# A minibinder against ATP synthase subunit b/b

The binder covers a mostly helical surface of the F0F1-type ATP synthase membrane subunit b/b from Actinomycetes. An exposed tryptophan sits toward one end, small and aliphatic side chains fill the middle, and glutamates mark the other end.

Target sequence: MVSNEPEAEVRAELRQVEEELAELRPQAAQLREQIGERWDAPADPADVATELTAVEEQDAIIASLEARREELLERLGQRGQSGDPGGT

Starting binder: SEIEKILKKRLKRKVKFIMEEYIGGRPGFDDDVVEELQEEIFDLIDNMEFDIEEEEDETEEELLRRLRIKYLAKIIKVIKKKVKKIKKIAKLNQ

The two are predicted to dock like this:
Amino acid sequence: MVSNEPEAEVRAELRQVEEELAELRPQAAQLREQIGERWDAPADPADVATELTAVEEQDAIIASLEARREELLERLGQRGQSGDPGGT
Amino acid sequence: SEIEKILKKRLKRKVKFIMEEYIGGRPGFDDDVVEELQEEIFDLIDNMEFDIEEEEDETEEELLRRLRIKYLAKIIKVIKKKVKKIKKIAKLNQ
């Protein structure tokens, strides 16, 4: 059986994805908090709109990484099968 | 236009996010108040006229981002004005 290379690559990618999430999630939470503080202050609406757009973009990246994380975990749960590593 | 349909949908999604994250749950902003405010803003978006002029070498994503920021800023100004009025009424009822 040659699933060790695919498993090792899956685990490496999973670790990288989890590291990215650990970095991005606090950044997104901090940005949301900063927007909340600015929301109650006299602030340029264009600046708030820019910040809200940045939050949405960051949330989209996080959601994509979370979906990839779940995909990788599912592949690890299929150990002992030569799964479709190319993502057919 | 297709761009206009996408822009309206994305703006409405952002308005819903604002209602959920920054407005709902505050004193005077129970579910009924928030829903009515959201519907007012959705009607505003539906009746907005969007100036959709592409810049040279601009991708669709870059265009939508630029337009979203431009029009969301206008929407935020309206939302803040309406929220301030609701807060004032809620304070008077305490």

All structures and binding effects here are computed predictions, and none comes from experiment.

The binder meets this surface with helices 1 and 3 and one loop. Below, numbered positions belong to the binder, while names such as W39 belong to the target. Each candidate is compared with the parent sequence, the best design up to that point.

## 1. Position 72

The mutation is L to K at position 72, where the helix 3 leucine rests against A49 and L52. It is predicted to be strongly deleterious and is discarded. No reliable binding pose emerges, probably because a charged amine is poorly suited to this nonpolar patch.

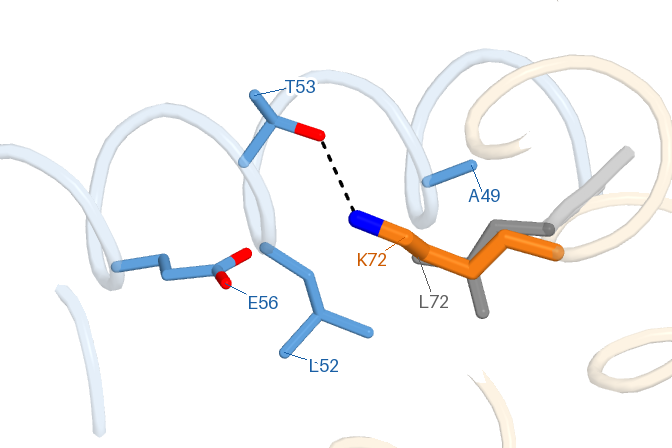
L to K at position 72 near A49, L52, T53 and E56, with the old side chain gray, the new one orange and the target's residues blue. Each close-up shows one of several predicted models, with close polar atoms joined by dashes; only those that persist from model to model count as bonds in the text.

## 2. Positions 8, 21 and 64

This candidate combines K to Q at position 8, E to N at position 21 and L to I at position 64. Only the glutamate, in helix 1, reaches the target, grazing R32. The set is predicted to be neutral, so the parent sequence stays. Asparagine also just brushes R32 and the other two remain out of contact, leaving little to gain or lose.

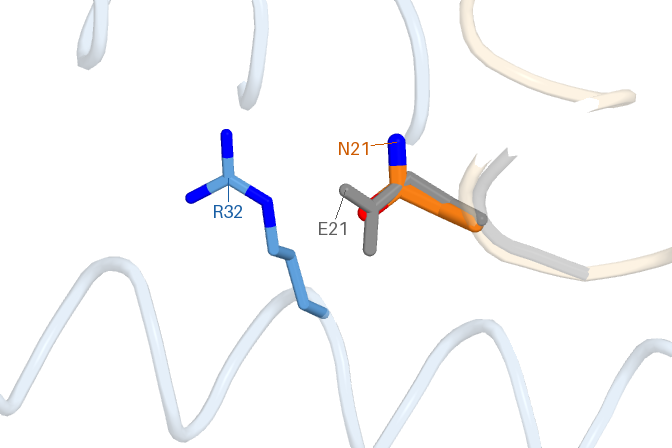
E to N at position 21, beside R32.

## 3. Position 79

In helix 3, I to M at position 79 replaces a side chain lying against W39. The change is predicted to be deleterious and is dropped. The complex has no dependable pose to inspect, but flexible, unbranched methionine may support this site less well than a branched residue.

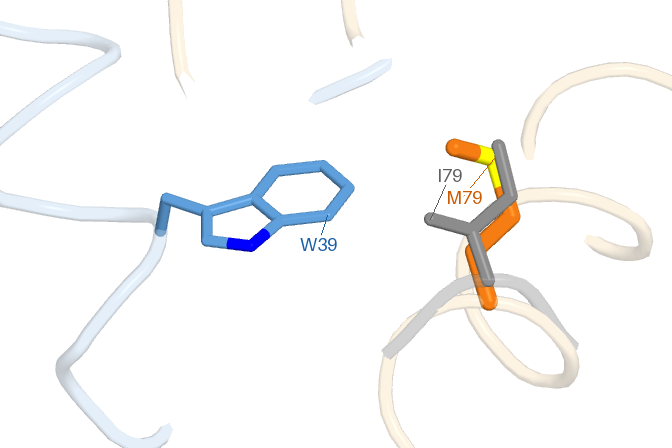
I to M at position 79, beside W39.

## 4. Position 77

K to E at position 77 reverses the charge of a helix 3 residue touching P45. The effect is predicted to be neutral, and lysine stays. Glutamate makes the same contact, which suggests that the proline meets the carbon part of the side chain and is indifferent to its tip.

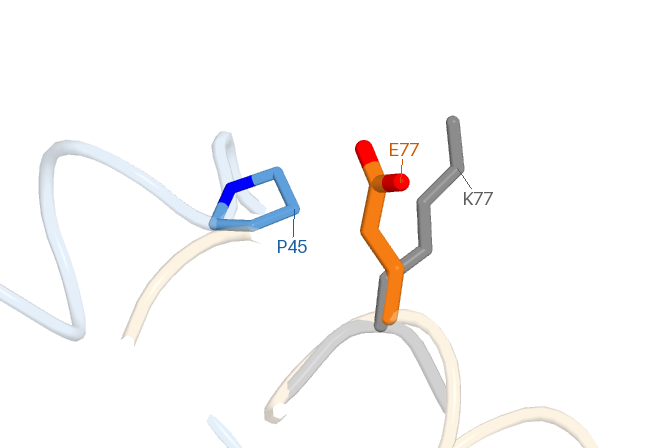
K to E at position 77, beside P45.

## 5. Position 14

Next is K to I at position 14, in helix 1. The lysine hydrogen-bonds to the L52 backbone and lies against E56, forming a salt bridge with it. This mutation is predicted to be strongly beneficial and enters the parent sequence.

Isoleucine keeps only the packing against E56, while the binder's arginine at position 68 gains a salt bridge to E57. A compact hydrophobic residue may fit better here than lysine, whose polar bonds might not repay the cost of shedding water.

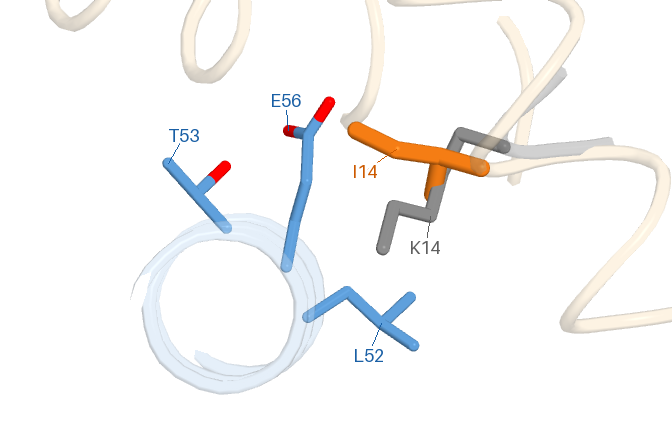
K to I at position 14, with L52, T53 and E56.

## 6. Position 80

K to R at position 80 alters a helix 3 lysine that lies along W39 and hydrogen-bonds to its backbone. Arginine is predicted to be deleterious and is not kept. It bonds to the backbones of R38 and A43 instead, and position 76 picks up P45. These gains apparently do not make up for leaving W39.

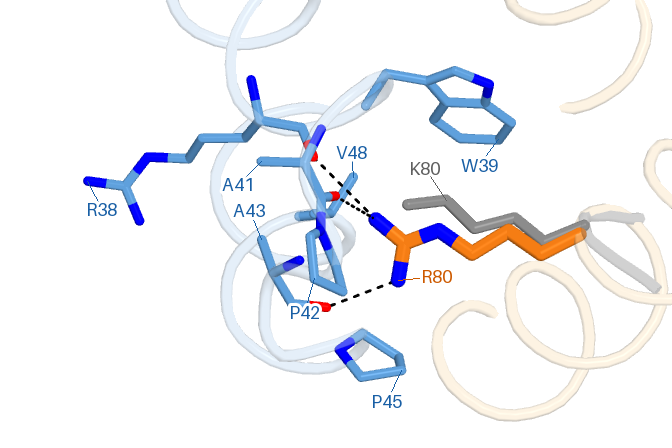
K to R at position 80, with R38, W39, A43 and neighboring target residues.

## 7. Position 17

The helix 1 phenylalanine contacts R32, L52 and V55 before the mutation F to I at position 17. The swap is predicted to be beneficial and is carried forward. Isoleucine settles against E56, as does the arginine at position 13, and the glutamate at position 21 now packs and forms a salt bridge with R32. Removing the ring plausibly frees R32 for that pairing.

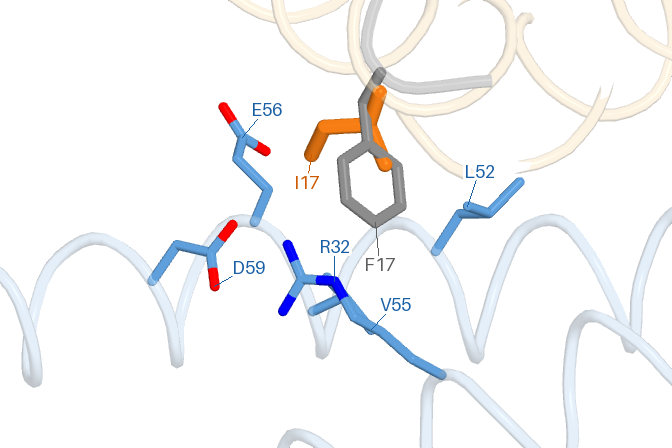
F to I at position 17, with R32, L52, V55, E56 and D59.

## 8. Positions 9, 21 and 68

This candidate carries K to I at position 9, E to D at position 21 and R to V at position 68. The lysine has no stable target contact, the glutamate packs and pairs with R32, and the helix 3 arginine forms salt bridges with E56 and E57. Together the mutations are predicted to be beneficial, and all three join the parent sequence.

Position 9 stays out of contact, aspartate preserves the R32 salt bridge, and valine meets T53. The binder's arginine at position 10 gains packing against E56 and a salt bridge to E57, and the one at position 65 contacts T53. Less crowding among arginines may help, but no single mutation can be credited.

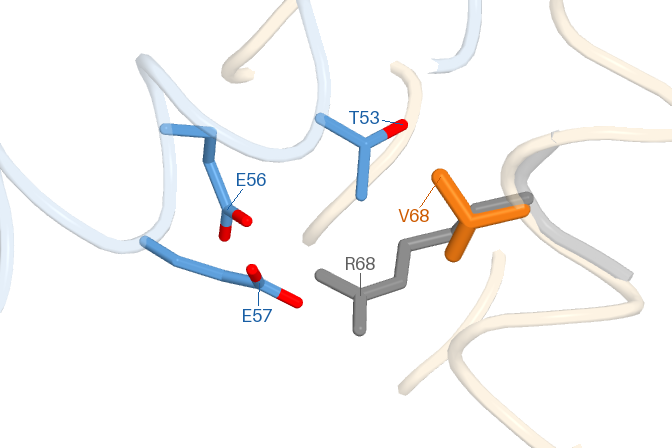
R to V at position 68, with T53, E56 and E57.

## 9. Position 13

R to N at position 13 removes a helix 1 arginine that packs and forms a salt bridge with E56. The result is predicted to be neutral, leaving the parent sequence unchanged. Asparagine hardly reaches E56, so the bridge seems dispensable, perhaps because position 10 also pairs with that glutamate.

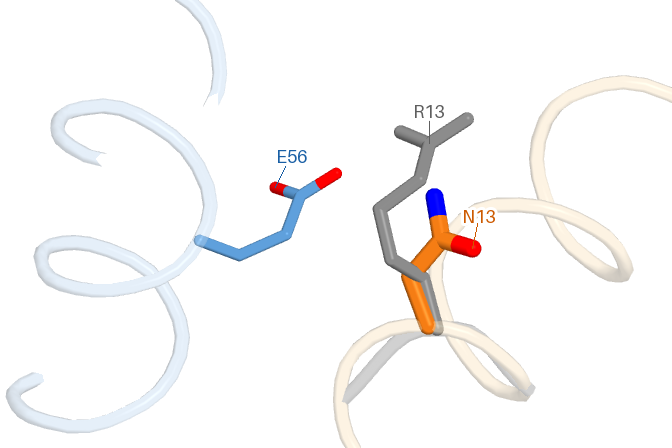
R to N at position 13, beside E56.

## 10. Positions 22, 68 and 80

Here Y to S at position 22 accompanies V to S at position 68 and K to L at position 80. The helix 1 tyrosine spans R32, I35, G36 and W39 and hydrogen-bonds to the R32 backbone. The valine touches T53, and the lysine holds W39 by packing and a backbone hydrogen bond. The combination is predicted to be strongly deleterious and is discarded.

Positions 22 and 80 retain only packing against W39, and position 68 scarcely meets T53. Position 65 loses packing against T53 and E57, while position 76 gains P45. Losing the tyrosine's broad coverage is a plausible cause, though the three effects cannot be separated.

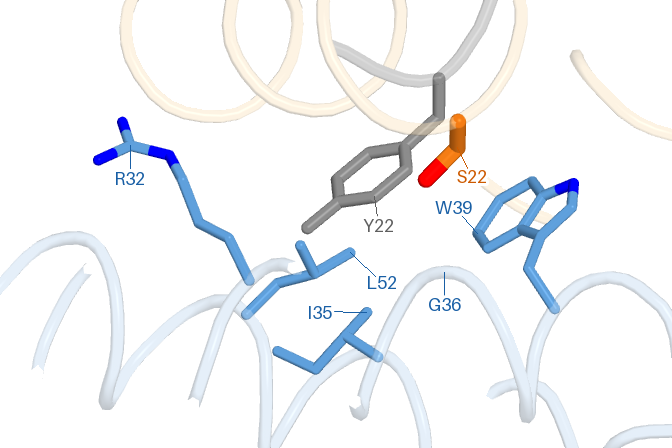
Y to S at position 22, with R32, I35, G36, W39 and L52.

## 11. Position 76

I to W at position 76 enlarges a helix 3 residue nestled among W39, V48 and A49. It is predicted to be neutral and is not adopted. The new ring contacts P45 and V48, while positions 23, 79 and 80 lose their packing against W39. The added bulk seems to trade one set of contacts for another.

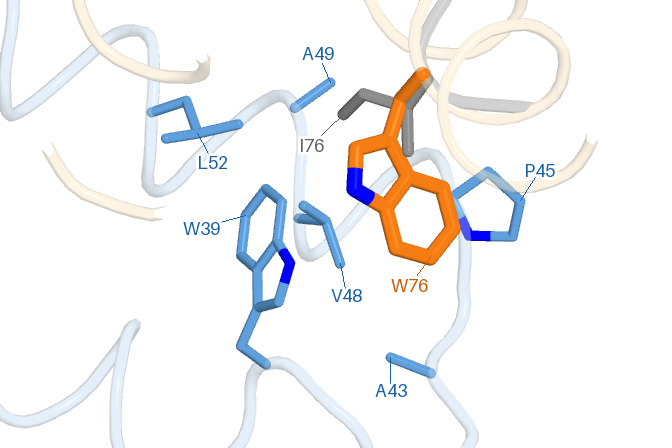
I to W at position 76, among W39, P45, V48, A49 and L52.

## 12. Position 90

A to Y at position 90 changes a helix 3 residue with no lasting target contact. Its effect is predicted to be neutral, so alanine remains. Tyrosine finds no partner either, presumably being too far from the interface.

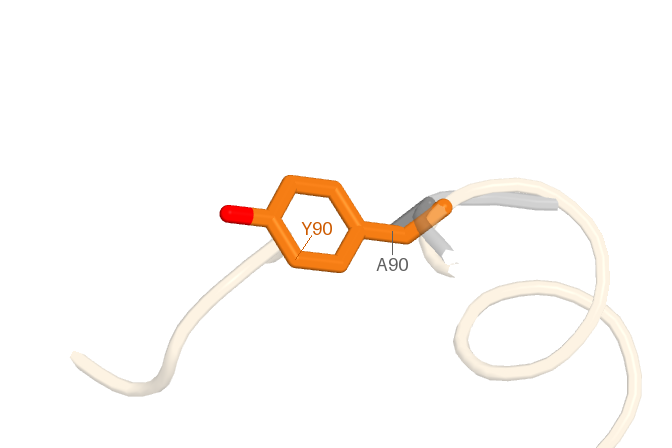
A to Y at position 90, with no target residue close enough to draw.

## 13. Position 10

R to E at position 10 replaces a helix 1 arginine that lies against E56 and forms salt bridges with E56 and E57. The reversal is predicted to be deleterious, and arginine stays. Glutamate puts a negative charge near E56, position 65 loses packing against T53 and E57, and position 68 leaves T53. Repulsion probably loosens this end of the interface.

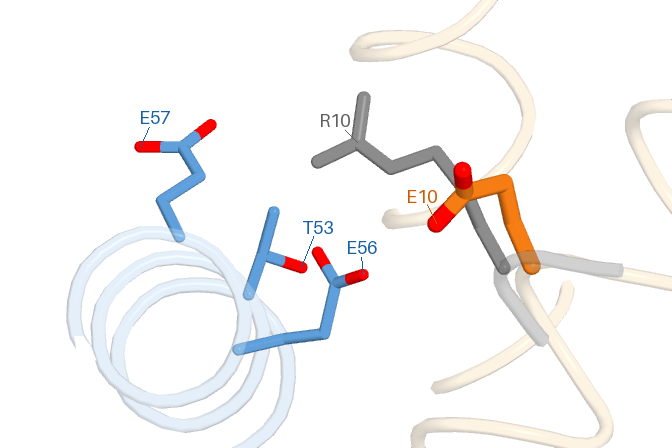
R to E at position 10, with T53, E56 and E57.

## 14. Position 79

I to L at position 79 revisits the isoleucine against W39. Leucine is predicted to be neutral, and the parent sequence stands. It only skims W39, and position 76 loses that contact too. Since methionine is not tolerated here, branching may matter more than close packing, although the contacts do not explain the difference.

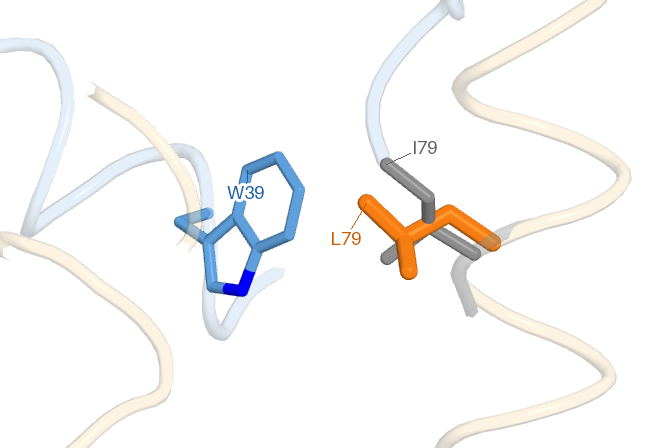
I to L at position 79, beside W39.

## 15. Position 14

I to L at position 14 changes the branching of the residue resting on E56. This candidate is predicted to be deleterious and is set aside. Leucine touches L52 and T53 as well as E56, but position 65 loses packing against T53 and E57, and position 68 leaves T53. Its shape may hold helix 3 slightly off the target.

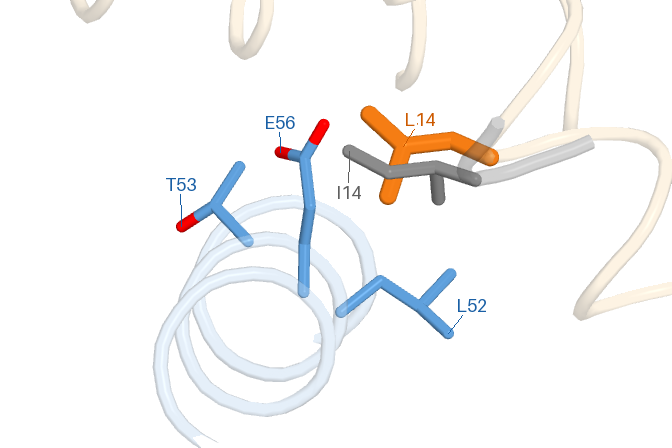
I to L at position 14, with L52, T53 and E56.

## 16. Position 14

I to H at position 14 puts a polar ring in place of the isoleucine against E56. The mutation is predicted to be deleterious, so isoleucine remains. Histidine contacts L52 and E56 and hydrogen-bonds to the latter, and position 76 gains P45. However, positions 10 and 13 lose packing against E56, and position 10 loses its E57 salt bridge. Lysine, leucine and histidine all reach L52 and all fare worse than isoleucine, suggesting a preference for its compact, beta-branched shape.

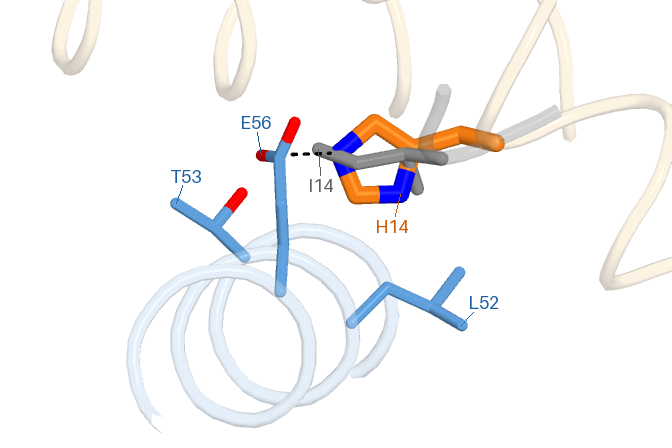
I to H at position 14, with L52, T53 and E56.

## What this target favors

The best design is candidate 8, with isoleucine at positions 9, 14 and 17, aspartate at 21 and valine at 68. It is predicted to bind far better than the starting binder, with a confidently modelled interface.

Final binder: SEIEKILKIRLKRIVKIIMEDYIGGRPGFDDDVVEELQEEIFDLIDNMEFDIEEEEDETEEELLRRLVIKYLAKIIKVIKKKVKKIKKIAKLNQ

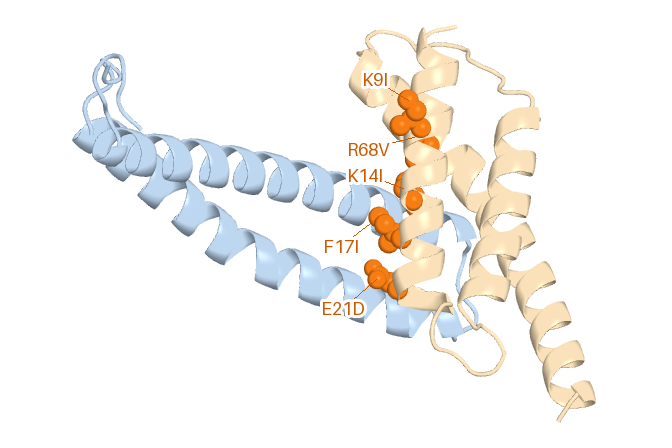
The final complex, with the target pale blue, the binder pale orange and side chains that differ from the start as orange spheres.

The predictions favor a nonpolar center, with leucine at position 72 against A49 and L52, and isoleucine at positions 14 and 17 beside E56. Around W39, they favor lysine at position 80, a branched aliphatic residue at 79 and probably tyrosine at 22, whose replacement is tested only in combination. Untested contacts at positions 18, 23, 69 and 73 extend the nonpolar surface.

At the edges, the modelled interface pairs opposite charges: arginines at positions 10 and 65 face the E56 and E57 patch, an acid at 21 meets R32, and arginine at 26 meets D40. Only position 10 is tested alone. Positions 13, 76, 77 and 90 accept the substitutions tried, without gain.

The predictions argue against lysine at position 72, an acid at 10, methionine at 79, arginine at 80, phenylalanine at 17, and lysine, leucine or histidine at 14. They favor side chains that fit without displacing their neighbors, even when an alternative makes more contacts of its own.